# A nanobody against the single-stranded DNA-binding protein of Kocuria

Target, single-stranded DNA-binding protein from Kocuria (possibly one domain of it): MAGETVMHVVGRFTADPELRYTADGDAVANFTLATHERYFDKTTKEWVQSAPAFLRCSLWGRKTNAQEAERFAATFTKGCRVIAAVAMKPNAYEKDGVHIEGLRWEVQEIGPTFRFGAFQLTEQTA

Starting nanobody, the first reference: EVQLVESGGGVVQPGGSLRLSCVASRITISSAIIAWYRQTPGNQRDWLATILSNGKTHYADSVKGRFTVSRDNAKNTVYLQMNSLRPEDTALYYCRDTPRGYWGQGTLVTVSS

Here is the predicted structure of the unmutated complex.
Amino acid sequence: MAGETVMHVVGRFTADPELRYTADGDAVANFTLATHERYFDKTTKEWVQSAPAFLRCSLWGRKTNAQEAERFAATFTKGCRVIAAVAMKPNAYEKDGVHIEGLRWEVQEIGPTFRFGAFQLTEQTA
Amino acid sequence: EVQLVESGGGVVQPGGSLRLSCVASRITISSAIIAWYRQTPGNQRDWLATILSNGKTHYADSVKGRFTVSRDNAKNTVYLQMNSLRPEDTALYYCRDTPRGYWGQGTLVTVSS
Repeated sequence: MAGETVMHVVGRFTADPELRYTADGDAVANFTLATHERYFDKTTKEWVQSAPAFLRCSLWGRKTNAQEAERFAATFTKGCRVIAAVAMKPNAYEKDGVHIEGLRWEVQEIGPTFRFGAFQLTEQTA
Repeated sequence: EVQLVESGGGVVQPGGSLRLSCVASRITISSAIIAWYRQTPGNQRDWLATILSNGKTHYADSVKGRFTVSRDNAKNTVYLQMNSLRPEDTALYYCRDTPRGYWGQGTLVTVSS
């Protein structure tokens, strides 16, 4: 998409994804990913893990694809490690007459990582 | 054709409890995703709770802690247990097979003294 900012992140769910539905029956899974860096501290000669960055994310199952959000919420739990492509979206609103600027991240693609565990595949539906 | 039939509605006093049932035909509940909604006249339907095929449950904030969704695979039925009912819970309650978009006919719950 022209003008859209997309990034790739690796992180872990801070809690089980929460599934919600709109009045029209669209589904959305809301969740937060915690991301860390590890770097080698040359002074101490040790690997150090950074403080986490937290990304507030949503995965939508719209119209004829509502099952995507449902499958996602059934699959992932707190602590699962994933890699995702996420699009930056504005999250600006007014509260008590004050304009508040923020960001949210909309998932374009997400999957588990194999670095620290195995996964069992099931048959995909077309 | 998938059919969903709600039952268990009725008149109850505030603070009371009801258990609604959603009986399905032509689908197997153990592999289905069933959601509960309610509607008052002139308003859009409000989502309340969903039970996923793997048994995980999700609730709207307005009912969390008061309502419980469950299923009985042997009876091909999903239940909505409603506790601590309030007058604002008065509505027509529907179950829905979310992947296929089928709705039941609804069962009326009235919370009134």

Where does the starting nanobody sit? It covers a patch of the target built from strand residues Glu18 to Thr22 and Gly25, helix residues Ala66, Gln67, Glu70, Ala73 and Ala74, and nearby loops. From the binder, Ile33 in CDR1 and Leu52 in CDR2 lie against Glu70, Thr50 in CDR2 touches Tyr21, and Thr98 in CDR3 hydrogen-bonds to Glu70. Framework residue Asp61 forms a salt bridge with the target's Arg20.

How are the outcomes known? They are computed, not measured: each change in binding reflects how favorably a structure prediction model rates that variant's interface. Binder residues are numbered sequentially along the chain. Each design is compared with the reference, the best design so far.

## Tyr21, Glu70 and Leu19 of the target

What do the substitutions T50P and Y59S, both in CDR2, do to the starting design?

Prediction: this pair is predicted to diminish binding strongly, and the reference stays as it is. In the reference, Thr50 packs against the target's Tyr21, and the backbone of Tyr59 hydrogen-bonds to Arg20. The variant has no reliably modelled pose, so its own contacts cannot be read. Serine is much smaller than tyrosine, and that lost bulk may contribute, but the two effects cannot be separated.

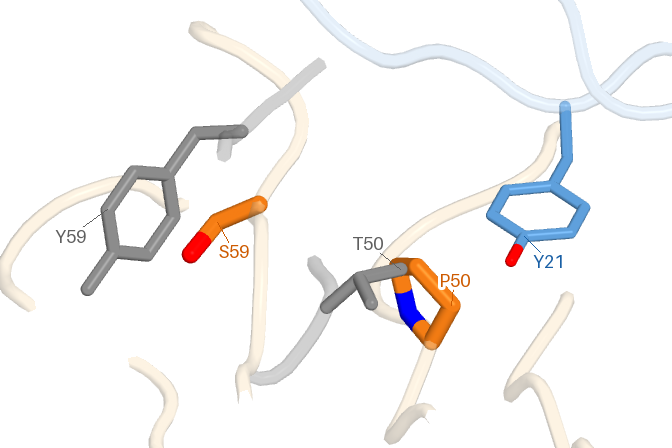
T50P and Y59S in CDR2, with the old side chains in gray, the new ones in orange and the target's Tyr21 in blue. Throughout, dashed lines are the polar contacts of just the one model drawn; the text goes by what most predictions agree on, which may be fewer bonds.

What if I33T in CDR1 is paired with T98S in CDR3?

Prediction: the modelled interface improves plainly, and this design becomes the reference. Thr33 still packs against the target's Glu70, as Ile33 did. Ser98 keeps the hydrogen bond to Glu70 but gives up Thr98's contact with Tyr21. One likely reason for the gain is that polar threonine suits a charged neighbor better than greasy isoleucine does.

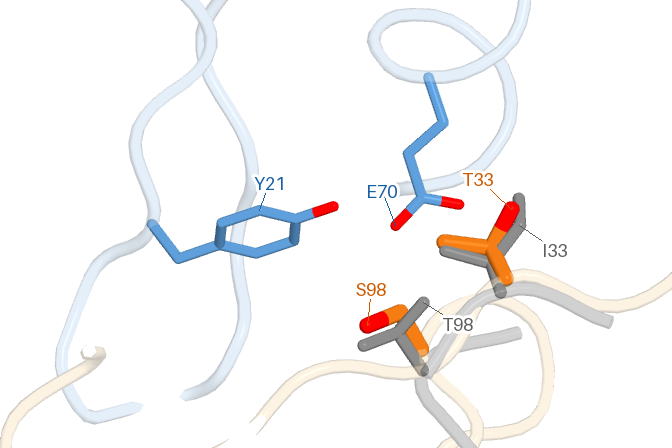
I33T and T98S beside the target's Tyr21 and Glu70.

What follows from A32I in CDR1, H58F in CDR2 and G101N in CDR3, made together?

Prediction: predicted affinity increases plainly, and all three substitutions are carried forward. His58 contacted Leu19 and hydrogen-bonded to its backbone; Phe58 gives up that bond but packs against Glu18, Leu19 and Ala73. Thr33 gains a hydrogen bond to Glu70, while Asn54 loses its bond to the backbone of Ala74. Phenylalanine's larger nonpolar surface probably helps. Residues 32 and 101 have no steady target contact before or after, so the contacts do not show what they add.

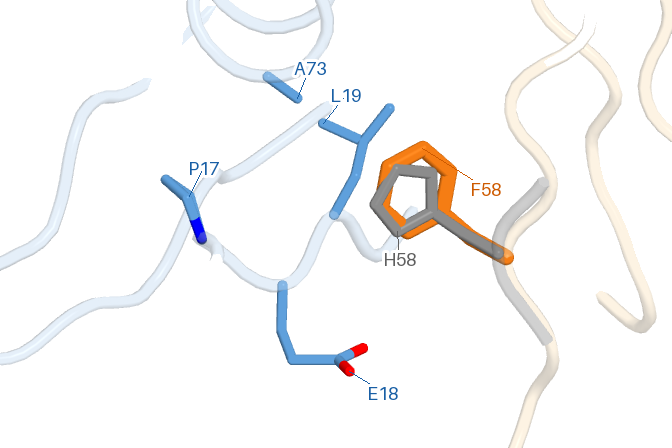
H58F beside the target's Pro17, Glu18, Leu19 and Ala73.

How does the new reference respond to T33R in CDR1 with T50D and K56S in CDR2?

Prediction: the predicted effect is strongly negative, and the reference is kept. Thr33 had bonded to Glu70, Thr50 had packed on Tyr21, and the Lys56 side chain had hydrogen-bonded to the backbone of Ala73. No dependable pose replaces these contacts. Arginine's charge is opposite to that of Glu70, yet this does not rescue the trio. Serine is probably too short to reach where lysine did.

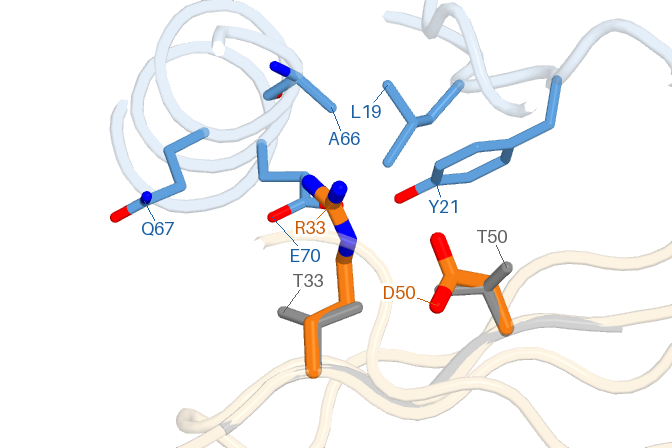
T33R and T50D, laid onto the earlier design's pose, near the target's Leu19, Tyr21, Ala66, Gln67 and Glu70.

## The Leu19, Gln67 and Gly25 contacts

Does F58Y in CDR2, combined with P99A in CDR3, change the picture?

Prediction: binding is predicted to stay about the same, so the reference is unchanged. Tyr58 keeps its contact with the target's Leu19 but not those with Glu18 and Ala73, and Ala99 touches Gln67 only lightly where Pro99 packed against it. Tyrosine keeps an aromatic ring at position 58, which may be why so little is lost.

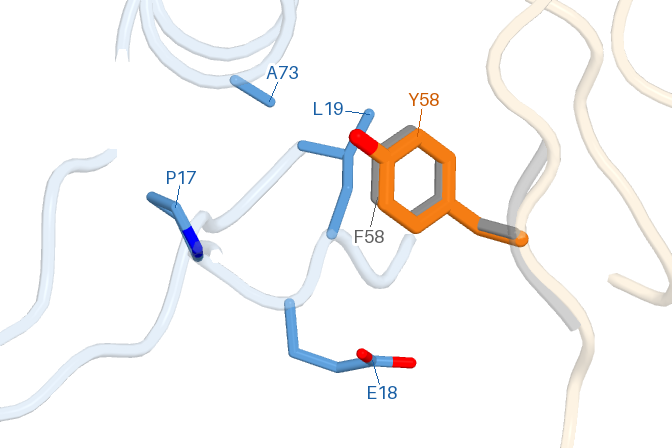
F58Y beside the target's Pro17, Glu18, Leu19 and Ala73.

What do T33I in CDR1 and S98F in CDR3 do as a pair?

Prediction: predicted affinity decreases sharply, and the pair is dropped. In the reference, Thr33 and Ser98 both hydrogen-bond to the target's Glu70. The model settles on no trustworthy pose for the variant. Isoleucine and phenylalanine have nonpolar side chains that cannot make such bonds, a probable reason for the fall.

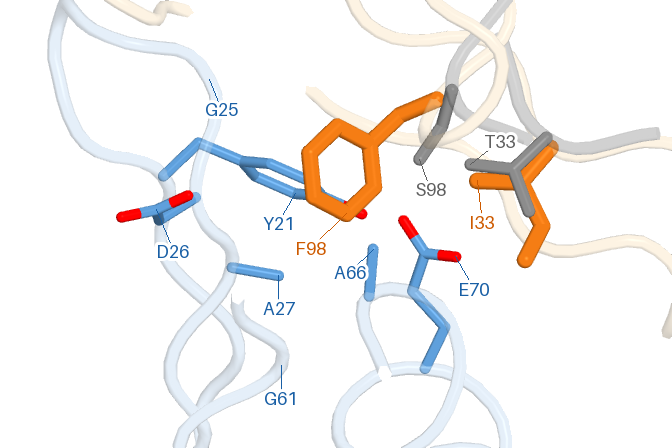
T33I and S98F near the target's Tyr21, Gly25, Asp26, Ala27, Gly61, Ala66 and Glu70.

What about three CDR2 substitutions at once, T50I, F58M and Y59R?

Prediction: the modelled interface deteriorates severely, leaving the reference in place. Thr50 had packed on the target's Tyr21 and Phe58 on Glu18, Leu19 and Ala73, while Tyr59 only grazed Arg20. The new placement is too uncertain to read. Arg59 would bring a positive charge toward Arg20, itself positive, which may be part of the problem.

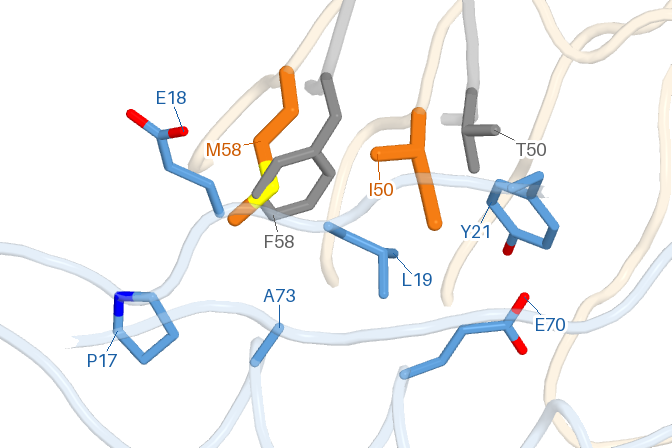
T50I and F58M near the target's Pro17, Glu18, Leu19, Tyr21, Glu70 and Ala73.

Can CDR3 take R96F and P99I?

Prediction: there is no clear change in predicted binding, and the reference stands. Phe96 packs against the target's Gly25 just as Arg96 did. Ile99 makes only slight contact with Gln67, while Asn54 regains a hydrogen bond to the backbone of Ala74. Glycine has no side chain to favor a charged partner, which may explain why phenylalanine is tolerated here.

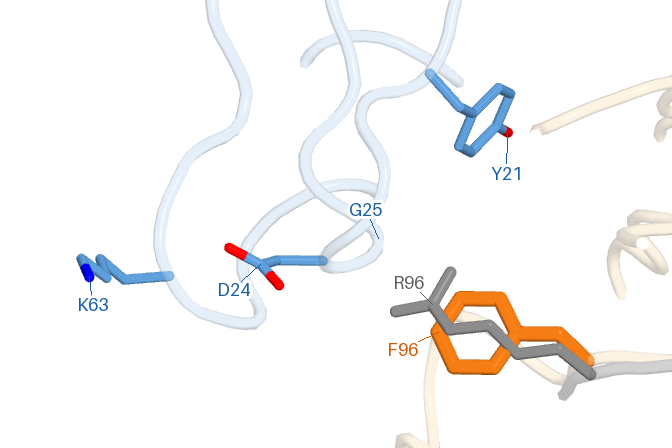
R96F near the target's Tyr21, Asp24, Gly25 and Lys63.

## The center of CDR2 and its neighbors

What happens with L52G in CDR2 and S98Y in CDR3?

Prediction: the pair is predicted to diminish binding strongly, and neither substitution is kept. Leu52 had packed against the target's Glu70 and Ala74, and Ser98 had hydrogen-bonded to Glu70. The variant's pose cannot be trusted. Glycine has no side chain with which to replace leucine's packing, a likely contributor, although tyrosine's bulk at 98 could matter as well.

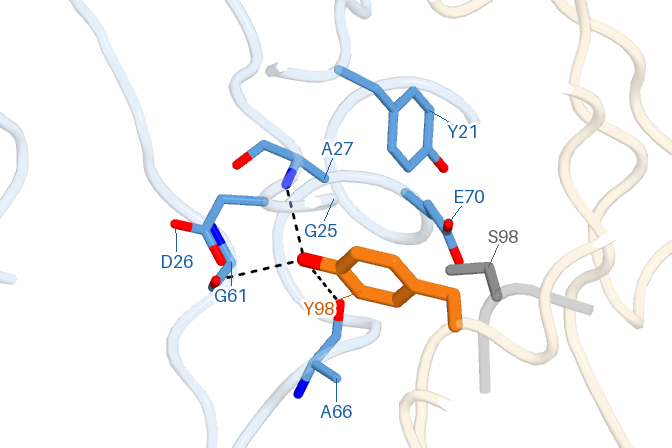
S98Y near the target's Tyr21, Gly25, Asp26, Ala27, Gly61, Ala66 and Glu70.

And if position 52 becomes larger instead, with L52F in CDR2 alongside P99S in CDR3?

Prediction: predicted affinity again falls steeply, and the reference remains. Leu52's packing on the target's Glu70 and Ala74, and Pro99's on Gln67, have no readable successors because the model is unsure of the pose. Phenylalanine is bulkier than leucine and may not fit the same space, but this pair does not isolate it.

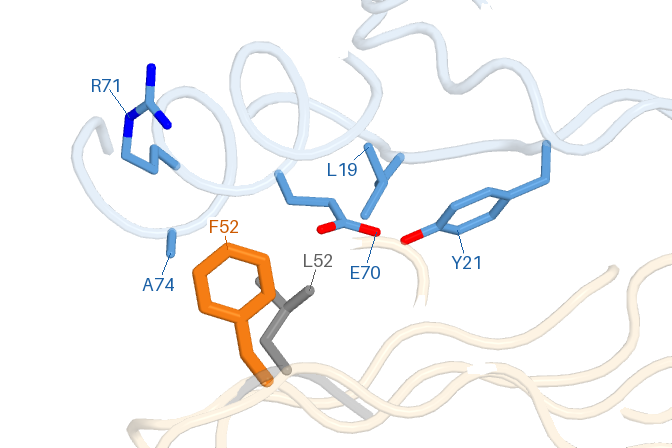
L52F near the target's Leu19, Tyr21, Glu70, Arg71 and Ala74.

How do T50N, N54L and F58I, all in CDR2, fare together?

Prediction: the predicted effect is strongly negative, so the trio goes no further. In the reference, Thr50 meets the target's Tyr21, Asn54 scarcely reaches Ala74, and Phe58 covers Glu18, Leu19 and Ala73. No firm pose emerges for the variant. Isoleucine lacks phenylalanine's broad aromatic ring, which may cost packing at 58.

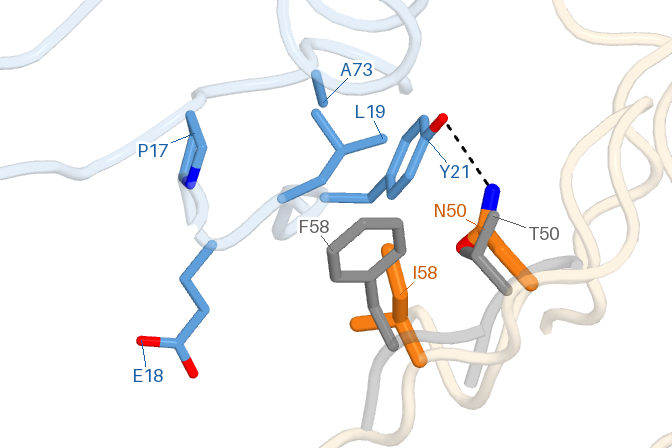
T50N and F58I near the target's Pro17, Glu18, Leu19, Tyr21 and Ala73.

What is the result of T33V in CDR1 with K56G and Y59S in CDR2?

Prediction: the modelled interface deteriorates sharply, and the reference holds. Here the contacts can be compared. Val33 still packs on the target's Glu70 but loses the hydrogen bond, Gly56 loses Lys56's bond to the backbone of Ala73, and Ser59 touches Arg20 as lightly as Tyr59 did. The loss of two polar side chains that made hydrogen bonds is a plausible cause.

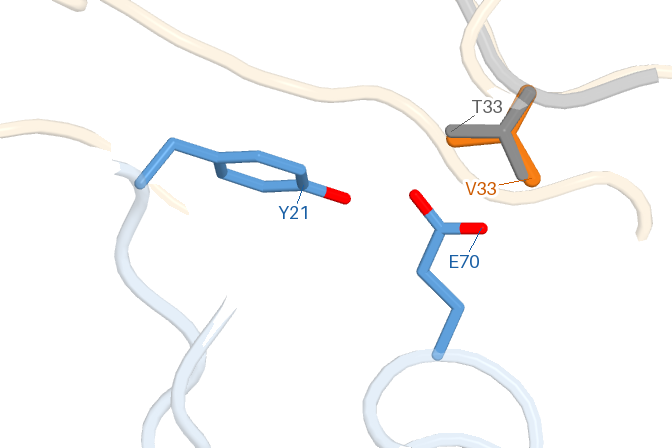
T33V beside the target's Tyr21 and Glu70.

Do the subtler CDR2 substitutions L52V, N54Q and K56Q behave differently?

Prediction: binding is predicted to weaken greatly, and the reference is retained. Val52 only brushes the target's Leu19, Glu70 and Ala74. By contrast, Gln54 packs on Ala74, and Gln56 both packs there and hydrogen-bonds to its backbone. These added contacts do not offset the harm. Valine is smaller than leucine, so weaker packing at 52 may be the main cost.

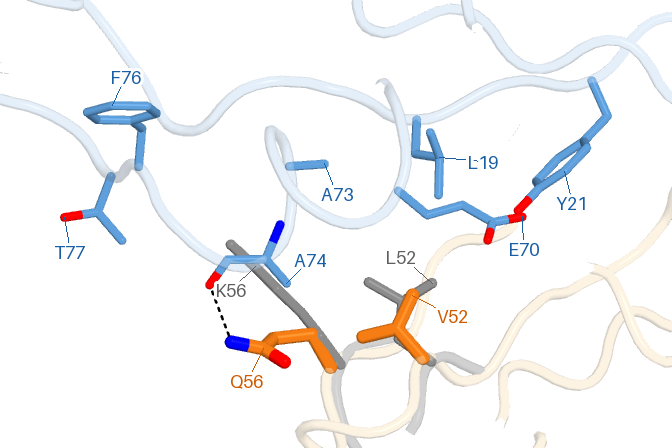
L52V and K56Q near the target's Leu19, Tyr21, Glu70, Ala73, Ala74, Phe76 and Thr77.

## CDR2 and CDR3 against Arg20, Gly25 and Tyr21

What if Y59D in CDR2 is joined by R96G in CDR3?

Prediction: predicted affinity decreases plainly, and the pair is set aside. Asp59 has no steady contact with the target, where Tyr59 lightly touched Arg20, and Gly96 no longer packs on Gly25 as Arg96 did. Asn54 regains its hydrogen bond to the backbone of Ala74, without making up the difference. Both new residues are smaller than the old, which may account for the lost contact.

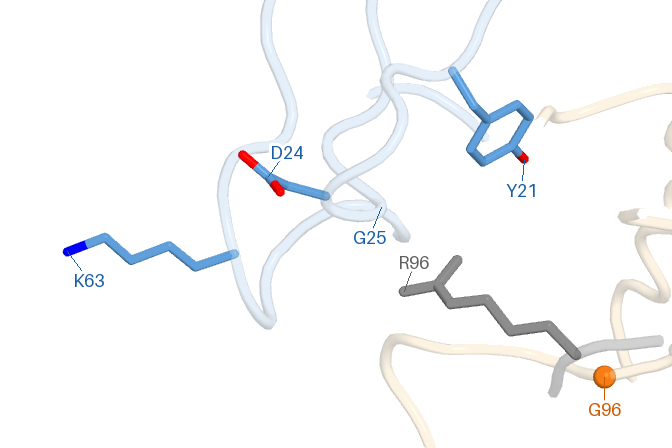
R96G near the target's Tyr21, Asp24, Gly25 and Lys63.

Does a positive charge in CDR1 help, when T33K is combined with F58Y and Y59Q in CDR2?

Prediction: the trio is predicted to diminish binding strongly, so the reference does not change. Lys33 does form a salt bridge with the target's Glu70, but the whole pose shifts and Ser98 loses its hydrogen bond to that same residue. Tyr58 keeps only Leu19, and Gln59 has no steady contact. Lysine is much longer than threonine, and making room for it may disturb the fit.

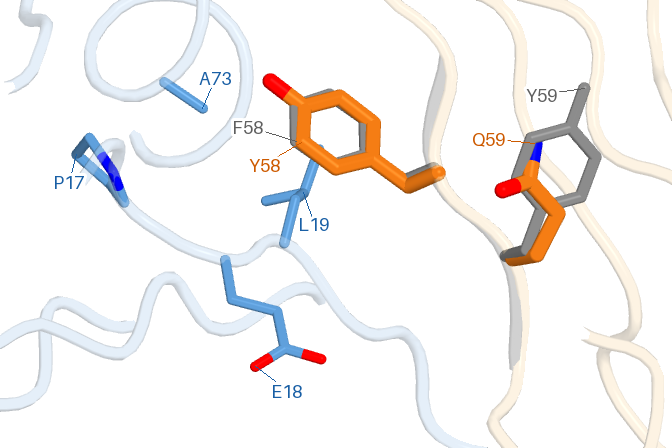
F58Y and Y59Q near the target's Pro17, Glu18, Leu19 and Ala73.

What do T50V in CDR2 and S98T and P99S in CDR3 do together?

Prediction: the modelled interface improves plainly, and this design becomes the new reference. Val50 keeps the contact with the target's Tyr21. Thr98, the residue the starting design had, packs on Tyr21 again and keeps the hydrogen bond to Glu70, while Ser99 still packs on Gln67. The added nonpolar surface of Thr98 against the aromatic Tyr21 may help, though no single substitution can be credited.

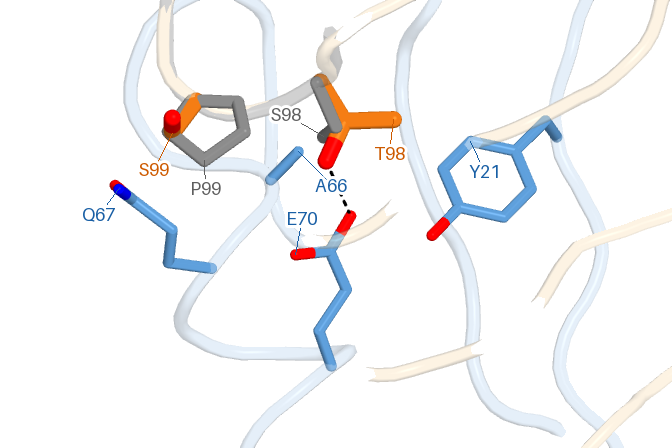
S98T and P99S near the target's Tyr21, Ala66, Gln67 and Glu70.

How does this reference take T33V in CDR1, L52S in CDR2 and R96E in CDR3?

Prediction: the predicted effect is strongly negative, and the substitutions are rejected. The reference has Thr33 bonded to the target's Glu70, Leu52 packed on Glu70 and Ala74, and Arg96 hydrogen-bonded to the backbone of Gly25. The variant's pose is too doubtful to show what survives. Serine is smaller and more polar than leucine, so it probably packs poorly at 52.

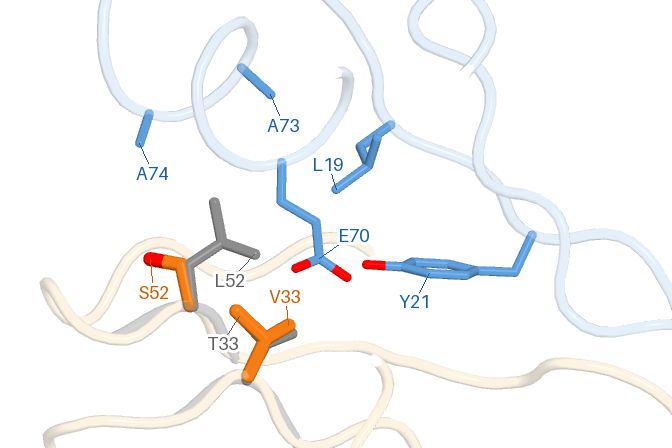
T33V and L52S, laid onto the earlier design's pose, near the target's Leu19, Tyr21, Glu70, Ala73 and Ala74.

## The complete interface

Which design is the overall best? It is the one that brought in T50V, S98T and P99S, on top of the earlier I33T, A32I, H58F and G101N. Its predicted binding is far better than the starting design's, and its interface is modelled with confidence.

Final nanobody: EVQLVESGGGVVQPGGSLRLSCVASRITISSITIAWYRQTPGNQRDWLAVILSNGKTFYADSVKGRFTVSRDNAKNTVYLQMNSLRPEDTALYYCRDTSRNYWGQGTLVTVSS

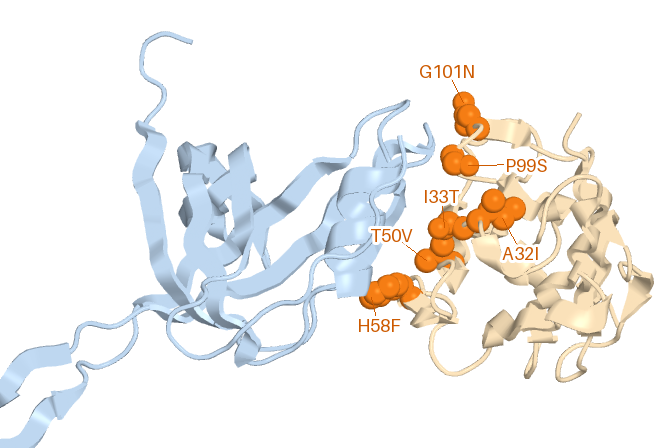
The whole final complex, with the target in pale blue, the binder in pale orange and the side chains that differ from the start as orange spheres.

What does this target want from a binder? The predictions favor small side chains with a hydroxyl group facing Glu70. Threonine serves at 33, and threonine or serine at 98. Isoleucine, valine, arginine and lysine at 33, and phenylalanine and tyrosine at 98, appear only in combinations that fare far worse.

What belongs in CDR2? Leucine is favored at 52, against Glu70 and Ala74: glycine, serine, valine and phenylalanine all coincide with large losses. An aromatic residue suits 58, over Leu19, where phenylalanine leads and tyrosine is tolerated in one pair. At 50, valine or threonine works beside Tyr21, whereas proline, aspartate, asparagine and isoleucine appear only in failing sets. Lysine at 56 and tyrosine at 59 are best kept, since every set that replaces either one is predicted to bind less well.

Where is there more freedom? Position 99 accepts proline, alanine, isoleucine or serine in at least one design that holds steady or improves. At 96, arginine or phenylalanine is acceptable near Gly25, while glycine and glutamate accompany losses. The framework contacts, including Trp47 on Arg20 and Tyr21 and the Asp61 salt bridge with Arg20, are never varied, so keeping them is simply the cautious choice.

How firm are these lessons? Every design changes at least two residues, so each verdict on a single position is an inference. The predictions favor keeping the polar contacts to Glu70 and the snug packing around it, and avoiding added bulk or charge there, even when that charge is opposite to glutamate's.